# Antibody substitutions against the EH domain of Increased rDNA silencing protein 4

The target was the EH domain of Increased rDNA silencing protein 4 from Coccidioides immitis.

Target sequence: ERKRYEEVWEANRGVARFGVMHDPNVDQKVIRKSLAYEDLVVDLVVRDIWSRSRLPQAELAKIWKLVSHDAVGMLSREEFVVGMWLIDQCLKGHGLPTNVPKSVWKSVQ

Starting Fv, with heavy (HC) and light (LC) chains each numbered sequentially: VH: QVQLVQSGAEVKKPGASVKVSCKAFGYTFTDSNIHWVRQAPGQGLEWVGWINPNSGETNYAQKFQGRVTMTRDTSISTAYMELSRLRSDDTAVYYCARARPETNSLDIWGQGTMVTVSS VL: DIQMTQSPSSVSASVGDRVTIACRASESVSWFLNWYQQRPGKAPQLLIYAATDLASGVPSRFSGSGSGTDFTLTINSLQPEDFATYYCQQYYDDPWTFGGGTKLEIK

All structures and binding outcomes described here were predicted by computation, and none was measured.

## HC Asn104Ile

HC Asn104Ile, in CDR-H3, ranked far worse than the starting design, which remained the baseline. The asparagine had only grazed target Gln57 and Ala58, yet with isoleucine the antibody could not be placed reliably. Such light contacts did not explain so large a loss.

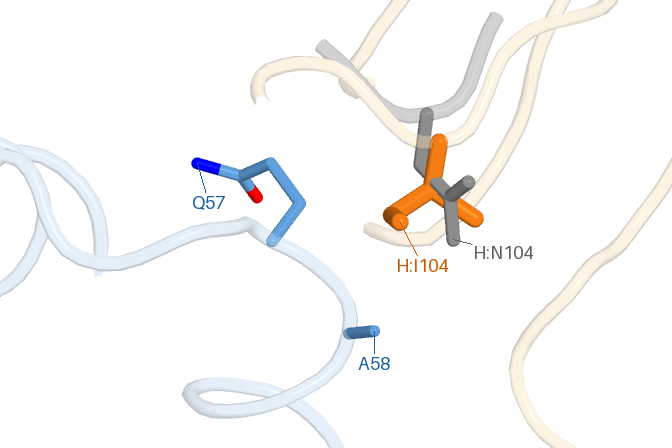
HC Asn104Ile is shown with the old side chain in gray, the new one in orange, and target Gln57 and Ala58 in blue. Here and below, any dashes link polar atoms that lie close in one sampled model; some don't hold up in repeat predictions, and the text doesn't count them.

## LC Tyr92Ala

LC Tyr92Ala, in CDR-L3, ranked about level with the baseline and was not kept. Tyrosine had rested against target Trp64 and Lys65, with a backbone hydrogen bond to the lysine, which alanine scarcely reached. Packing on target Pro56 and Leu60 also disappeared, but CDR-H3 gained backbone hydrogen bonds to target Gln57 and Ala58, which may have compensated.

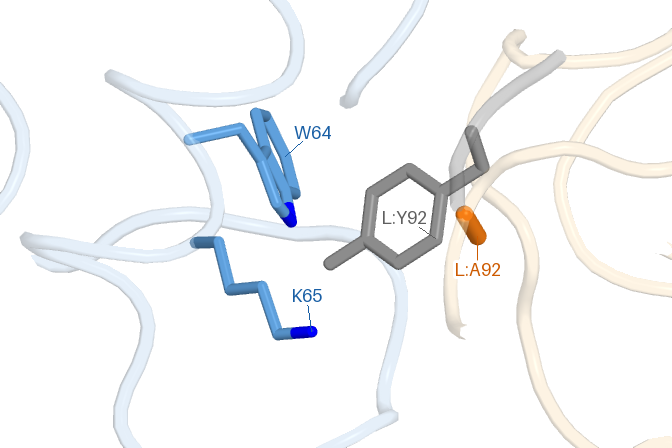
LC Tyr92Ala is shown beside target Trp64 and Lys65.

## LC Trp31Tyr

The CDR-L1 substitution LC Trp31Tyr left the ranking essentially unchanged, and the baseline stood. Tryptophan had spanned target Asp43, Val46, Arg47, Leu60 and Trp64 while hydrogen bonding to Gln57. With tyrosine the antibody adopted a different pose, and the new ring met target Trp85, Gln89 and His94. The tie therefore did not show that tyrosine could do the same job at the original site.

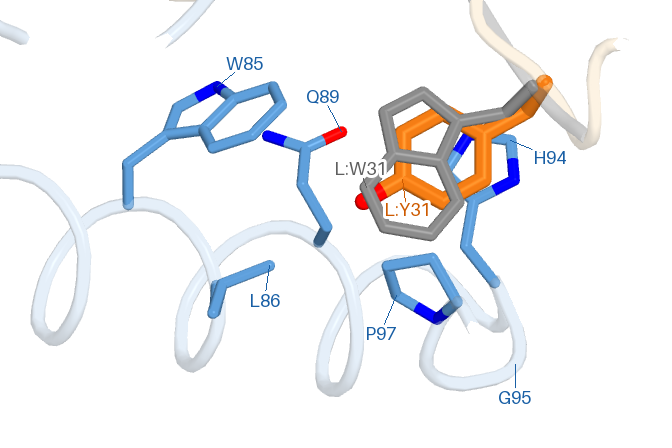
LC Trp31Tyr is shown near target Trp85, Gln89 and His94, with the old binder overlaid on the new pose.

## LC Ser30Asp

With LC Ser30Asp, also in CDR-L1, the design ranked far worse and was dropped. Serine had lain against target Trp64, whereas aspartate yielded no dependable pose. A carboxylate was probably costly to strip of water beside that indole, and target Asp43 may have repelled it.

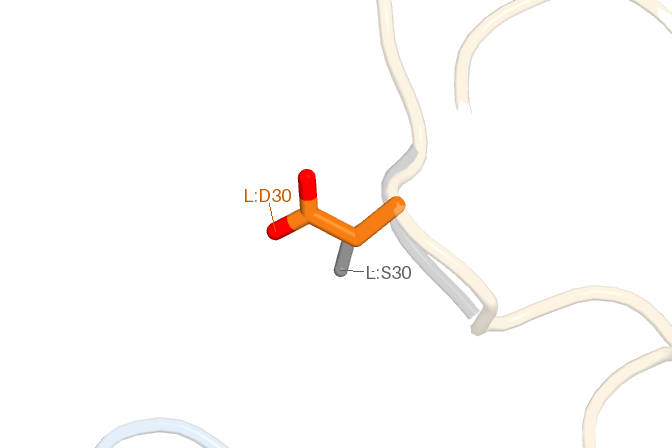
LC Ser30Asp is shown with the old binder overlaid on the new pose and no target residue near enough to draw.

## LC Tyr92Phe

LC Tyr92Phe ranked better and became the baseline. Phenylalanine preserved the packing against target Trp64 and Lys65 and the backbone hydrogen bond to Lys65, so the contacts alone did not explain the gain. The tyrosine hydroxyl may have carried a burial cost that offset the ring's benefit, which would also fit the tie with alanine.

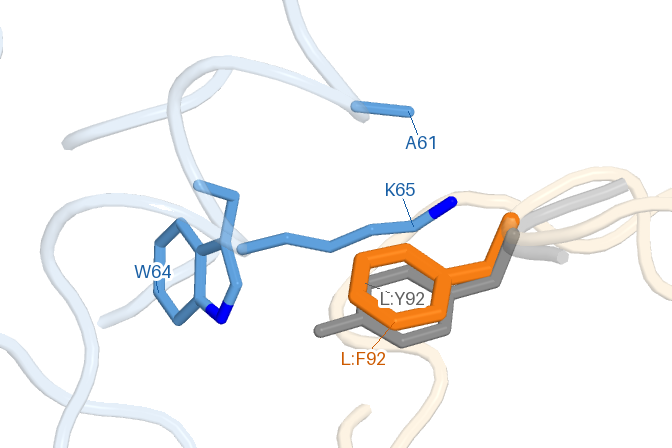
LC Tyr92Phe is shown with target Ala61, Trp64 and Lys65.

## HC Thr103His

The design carrying HC Thr103His, in CDR-H3, ranked worse, so threonine stayed. Both residues merely brushed target Gln57. With no change in contacts to account for the result, one possibility was that the branched threonine better supported the loop's shape.

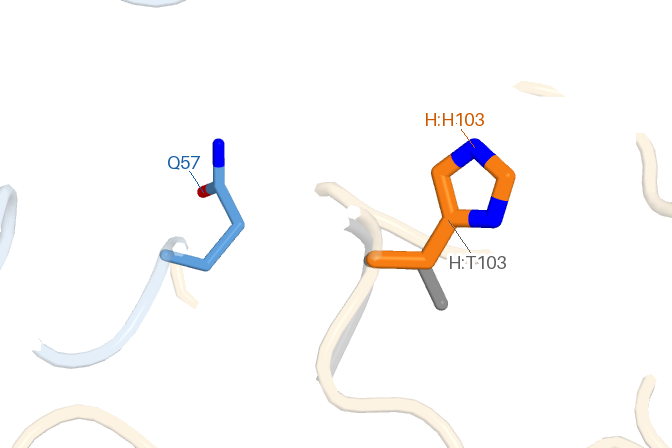
HC Thr103His is shown next to target Gln57.

## HC Pro101Tyr

HC Pro101Tyr, in CDR-H3, ranked far worse and was discarded. Proline had nestled against target Pro56 and formed a backbone-to-backbone hydrogen bond with target Gln57. Tyrosine gave no trustworthy complex, perhaps because that bond depended on proline's ring restraining the backbone.

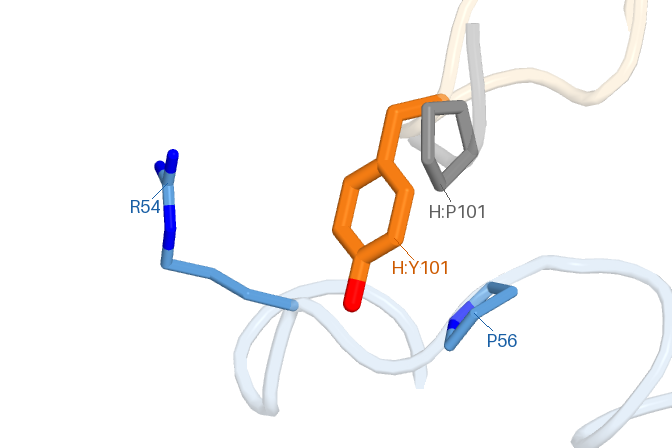
HC Pro101Tyr is shown near target Arg54 and Pro56, with the old binder overlaid on the new pose.

## LC Asp93Ser

The ranking hardly moved with LC Asp93Ser, in CDR-L3, and aspartate was retained. Its packing and salt bridge with target Lys65 gave way to a serine hydrogen bond to the same residue. A neutral polar partner apparently sufficed, as often happens where water weakens a salt bridge.

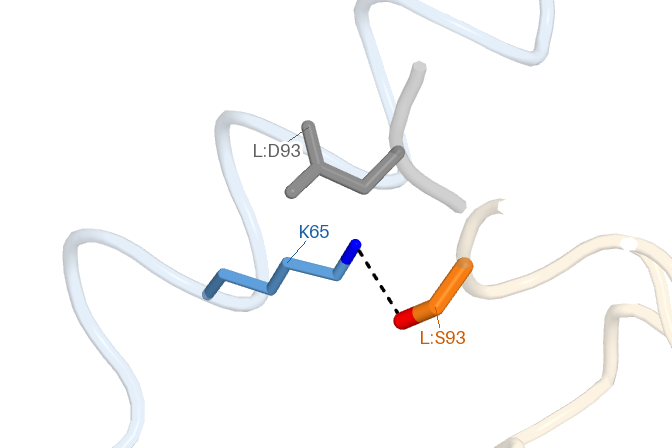
LC Asp93Ser is shown beside target Lys65.

## HC Pro101Glu

HC Pro101Glu produced a design that ranked far worse and was set aside. Proline's fit against target Pro56 and Gln57 was replaced by an uncertain pose. A flexible, charged side chain was probably a poor substitute for a compact, rigid ring.

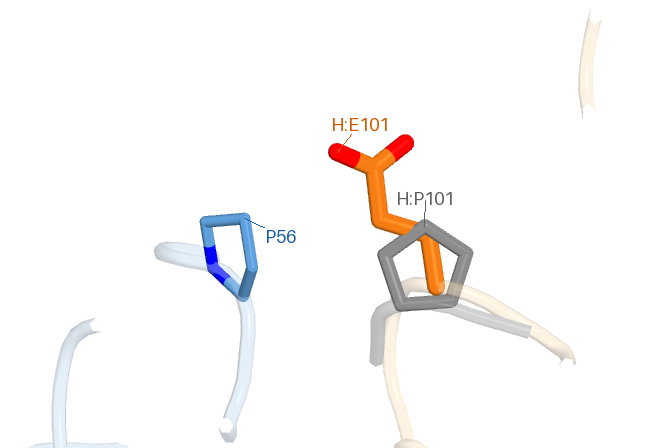
HC Pro101Glu is shown with target Pro56.

## HC Glu102Gly

At the next CDR-H3 position, HC Glu102Gly ranked far worse and was not adopted. Glutamate had made only marginal contact with target Gln57, but the glycine design had no credible placement. The contacts did not explain this, although glycine may have loosened the loop that presented HC Pro101.

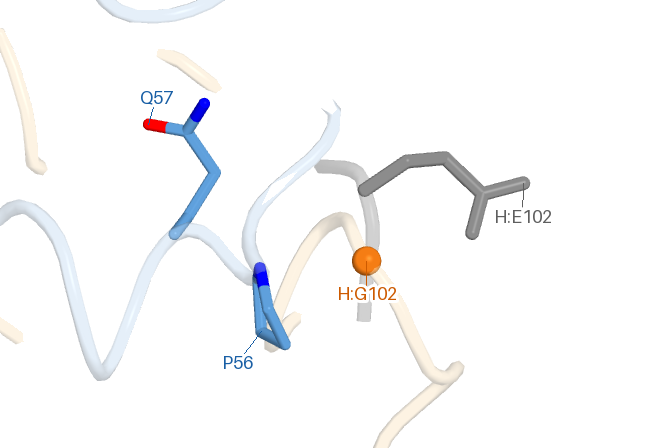
HC Glu102Gly is shown near target Pro56 and Gln57.

## LC Trp31Val

LC Trp31Val ranked far worse, leaving the baseline intact. The indole had bridged the target helix bearing Asp43, Val46 and Arg47 and the one bearing Gln57, Leu60 and Trp64. Valine gave no reliable pose, presumably because it could neither cover that surface nor donate a side-chain hydrogen bond.

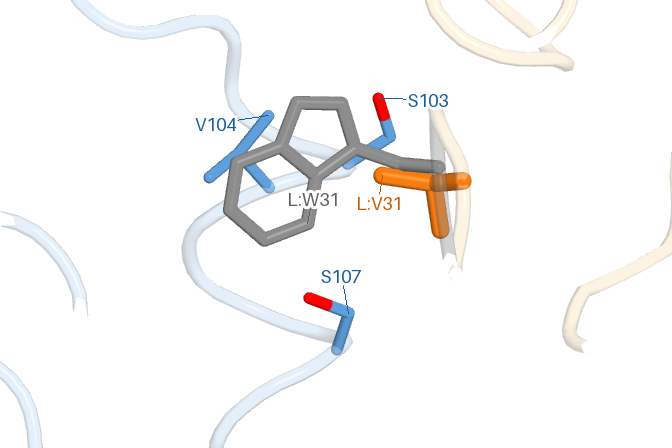
LC Trp31Val is shown near target Ser103, Val104 and Ser107, with the old binder overlaid on the new pose.

## HC Pro101Ser

With HC Pro101Ser the design ranked far worse, and proline stayed. No convincing arrangement replaced the contacts with target Pro56 and Gln57. Because serine is small, the result suggested that losing proline mattered more than adding bulk or charge.

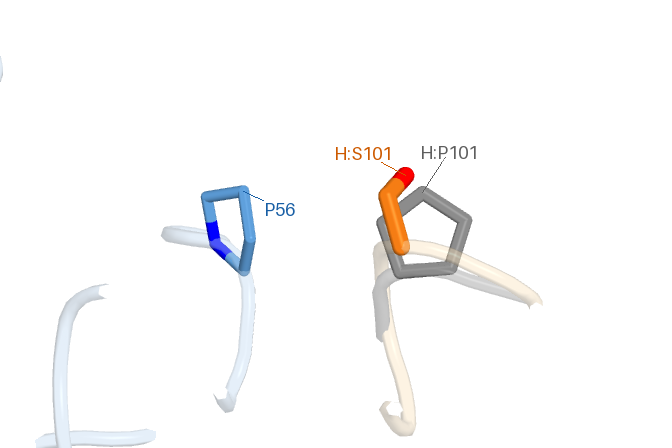
HC Pro101Ser is shown beside target Pro56.

## LC Ser30Arg

LC Ser30Arg ranked far worse and was rejected. Arginine still lay against target Trp64, while LC Phe92 gained packing on target Ala61 and LC Asp93 lost its packing on target Lys65. These modest shifts hardly explained the drop. Together with the aspartate result, it suggested that this spot disfavored charge of either sign.

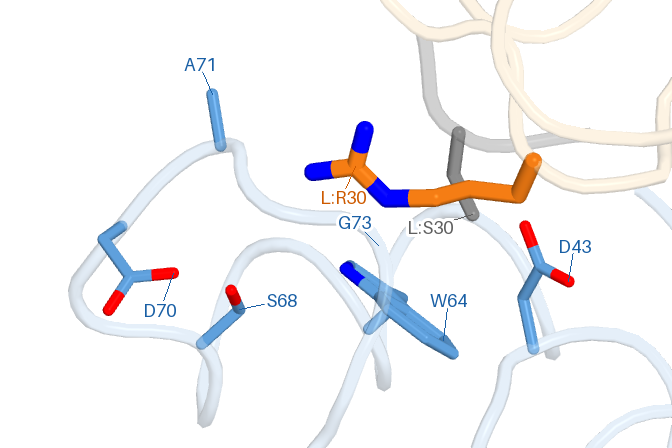
LC Ser30Arg is shown among target Asp43, Trp64, Ser68, Asp70, Ala71 and Gly73.

## LC Tyr91His

The CDR-L3 substitution LC Tyr91His ranked better and joined LC Tyr92Phe in the baseline. Tyrosine had pressed against target Gln57, which histidine only skimmed. The smaller polar ring may have eased crowding around a glutamine that also engaged HC Pro101 and LC Trp31, though the contacts did not establish this.

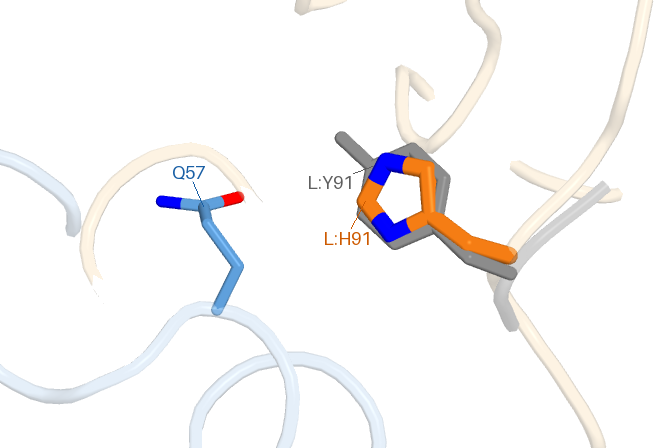
LC Tyr91His is shown next to target Gln57.

## LC Trp31Val with LC His91 present

Repeated on the updated baseline, LC Trp31Val again ranked far worse and was dropped. Tryptophan's broad packing and its hydrogen bond to target Gln57 once more gave way to an unresolved pose. The change in CDR-L3 had evidently not reduced the reliance on the indole.

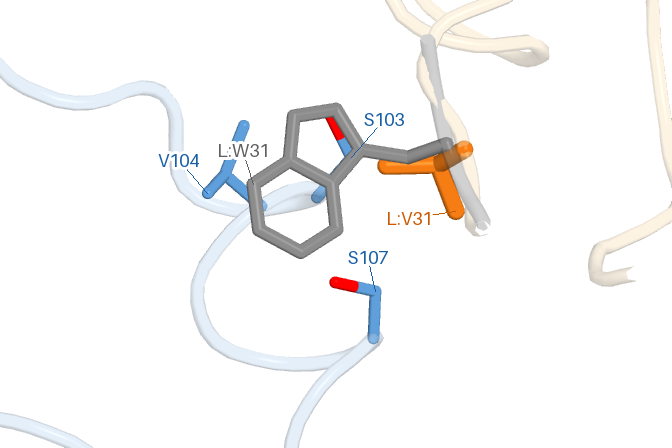
LC Trp31Val is shown with target Ser103, Val104 and Ser107, the old binder being superimposed on the new pose.

## HC Pro101Arg

HC Pro101Arg ranked far worse and was not carried forward. Arginine stayed against target Pro56 but lacked the backbone hydrogen bond to target Gln57. HC Glu102 picked up such a bond and a salt bridge to target Arg54, while LC Ser30 lost its packing and hydrogen bond with target Trp64. The new polar contacts apparently could not replace the geometry that proline had set.

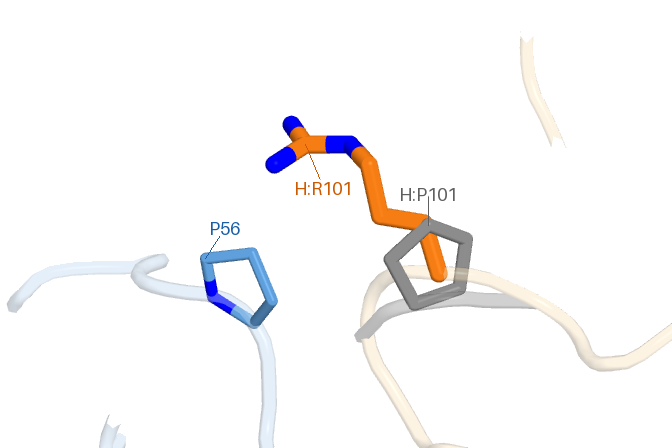
HC Pro101Arg is shown with target Pro56.

## LC Phe32Val

The design with LC Phe32Val, in CDR-L1, ranked far worse, and the baseline held. Phenylalanine had covered target Gln57, Leu60 and Ala61 along one helix face. Valine, probably too short to reach this largely nonpolar patch, left the binding mode undetermined.

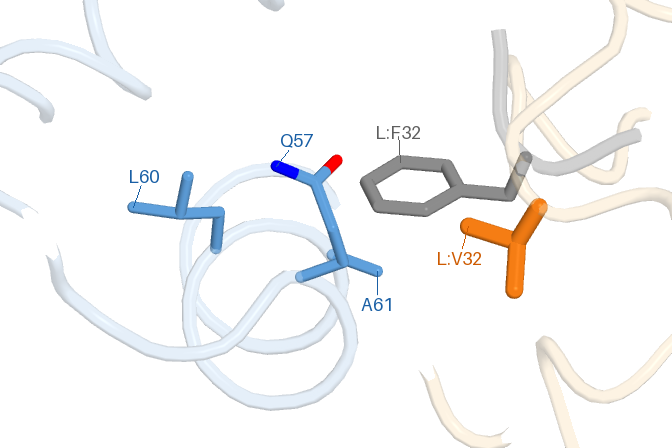
LC Phe32Val is shown near target Gln57, Leu60 and Ala61.

## LC Phe32Met

LC Phe32Met ranked worse, so phenylalanine remained. Methionine reached target Leu60 and Ala61 but not Gln57, against which HC Asn104 and LC His91 now packed. LC Ser30 lost its hydrogen bond to target Trp64, and LC Asp93 its packing on target Lys65. A long, flexible nonpolar chain seemed to replace the flat ring only in part.

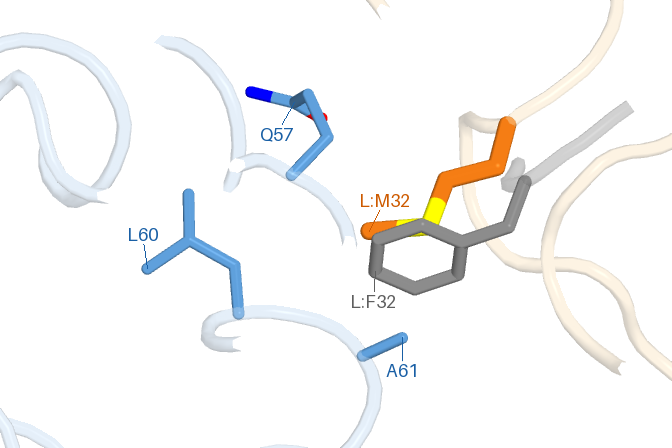
LC Phe32Met is shown beside target Gln57, Leu60 and Ala61.

## LC Ser30Leu

LC Ser30Leu ranked better and entered the baseline. Leucine gave up serine's hydrogen bond to target Trp64 but packed against both that residue and target Asp43. Elsewhere, packing was lost between LC Trp31 and target Leu60, LC Phe92 and target Trp64, and LC Asp93 and target Lys65. Uncharged, hydrophobic cover for the target indole plausibly outweighed these losses, consistent with the poor results for aspartate and arginine.

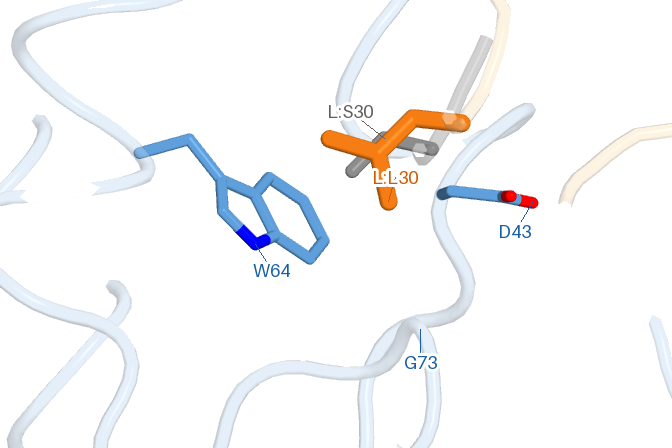
LC Ser30Leu is shown with target Asp43, Trp64 and Gly73.

## LC Ser30Leu, Tyr91His and Tyr92Phe together

The best design combined these three LC substitutions with an unchanged HC. It ranked far better than the starting design, and its interface was predicted with confidence.

Final sequence: VH: QVQLVQSGAEVKKPGASVKVSCKAFGYTFTDSNIHWVRQAPGQGLEWVGWINPNSGETNYAQKFQGRVTMTRDTSISTAYMELSRLRSDDTAVYYCARARPETNSLDIWGQGTMVTVSS VL: DIQMTQSPSSVSASVGDRVTIACRASESVLWFLNWYQQRPGKAPQLLIYAATDLASGVPSRFSGSGSGTDFTLTINSLQPEDFATYYCQQHFDDPWTFGGGTKLEIK

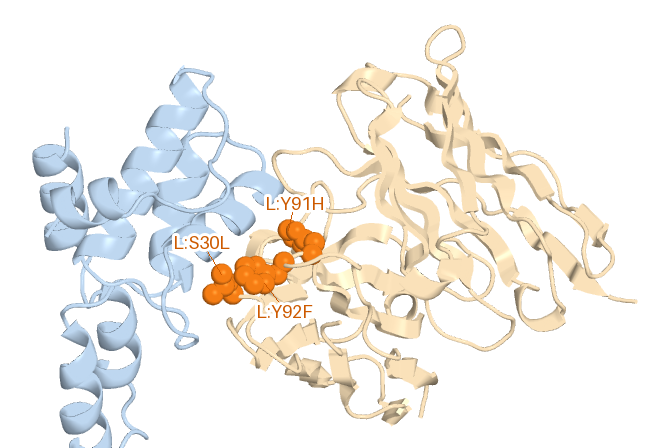
The final complex is shown with the target in pale blue, the binder in pale orange and the substituted side chains as orange spheres.

The predictions favored a binder that covered the target's helical surface with CDR-L1: a nonpolar LC Leu30 against target Trp64, the broad LC Trp31 across both helices, and an aromatic LC Phe32 over target Leu60 and Ala61. In CDR-H3 they favored the rigid HC Pro101 at target Pro56 and Gln57 over every replacement tried. In CDR-L3 they preferred histidine to tyrosine at LC 91 and a ring without a hydroxyl at LC 92, and accepted either aspartate or serine at LC 93 opposite target Lys65. Hydrogen bonds from LC Ala50 and Thr52 to target Arg47, and from framework LC Ser67 to target Asp43, persisted but went untested.

The predictions disfavored charge at LC 30, nonaromatic residues at LC 31 and 32, and each substitution tried from HC 101 to 104, even where the original residue had scarcely met the target.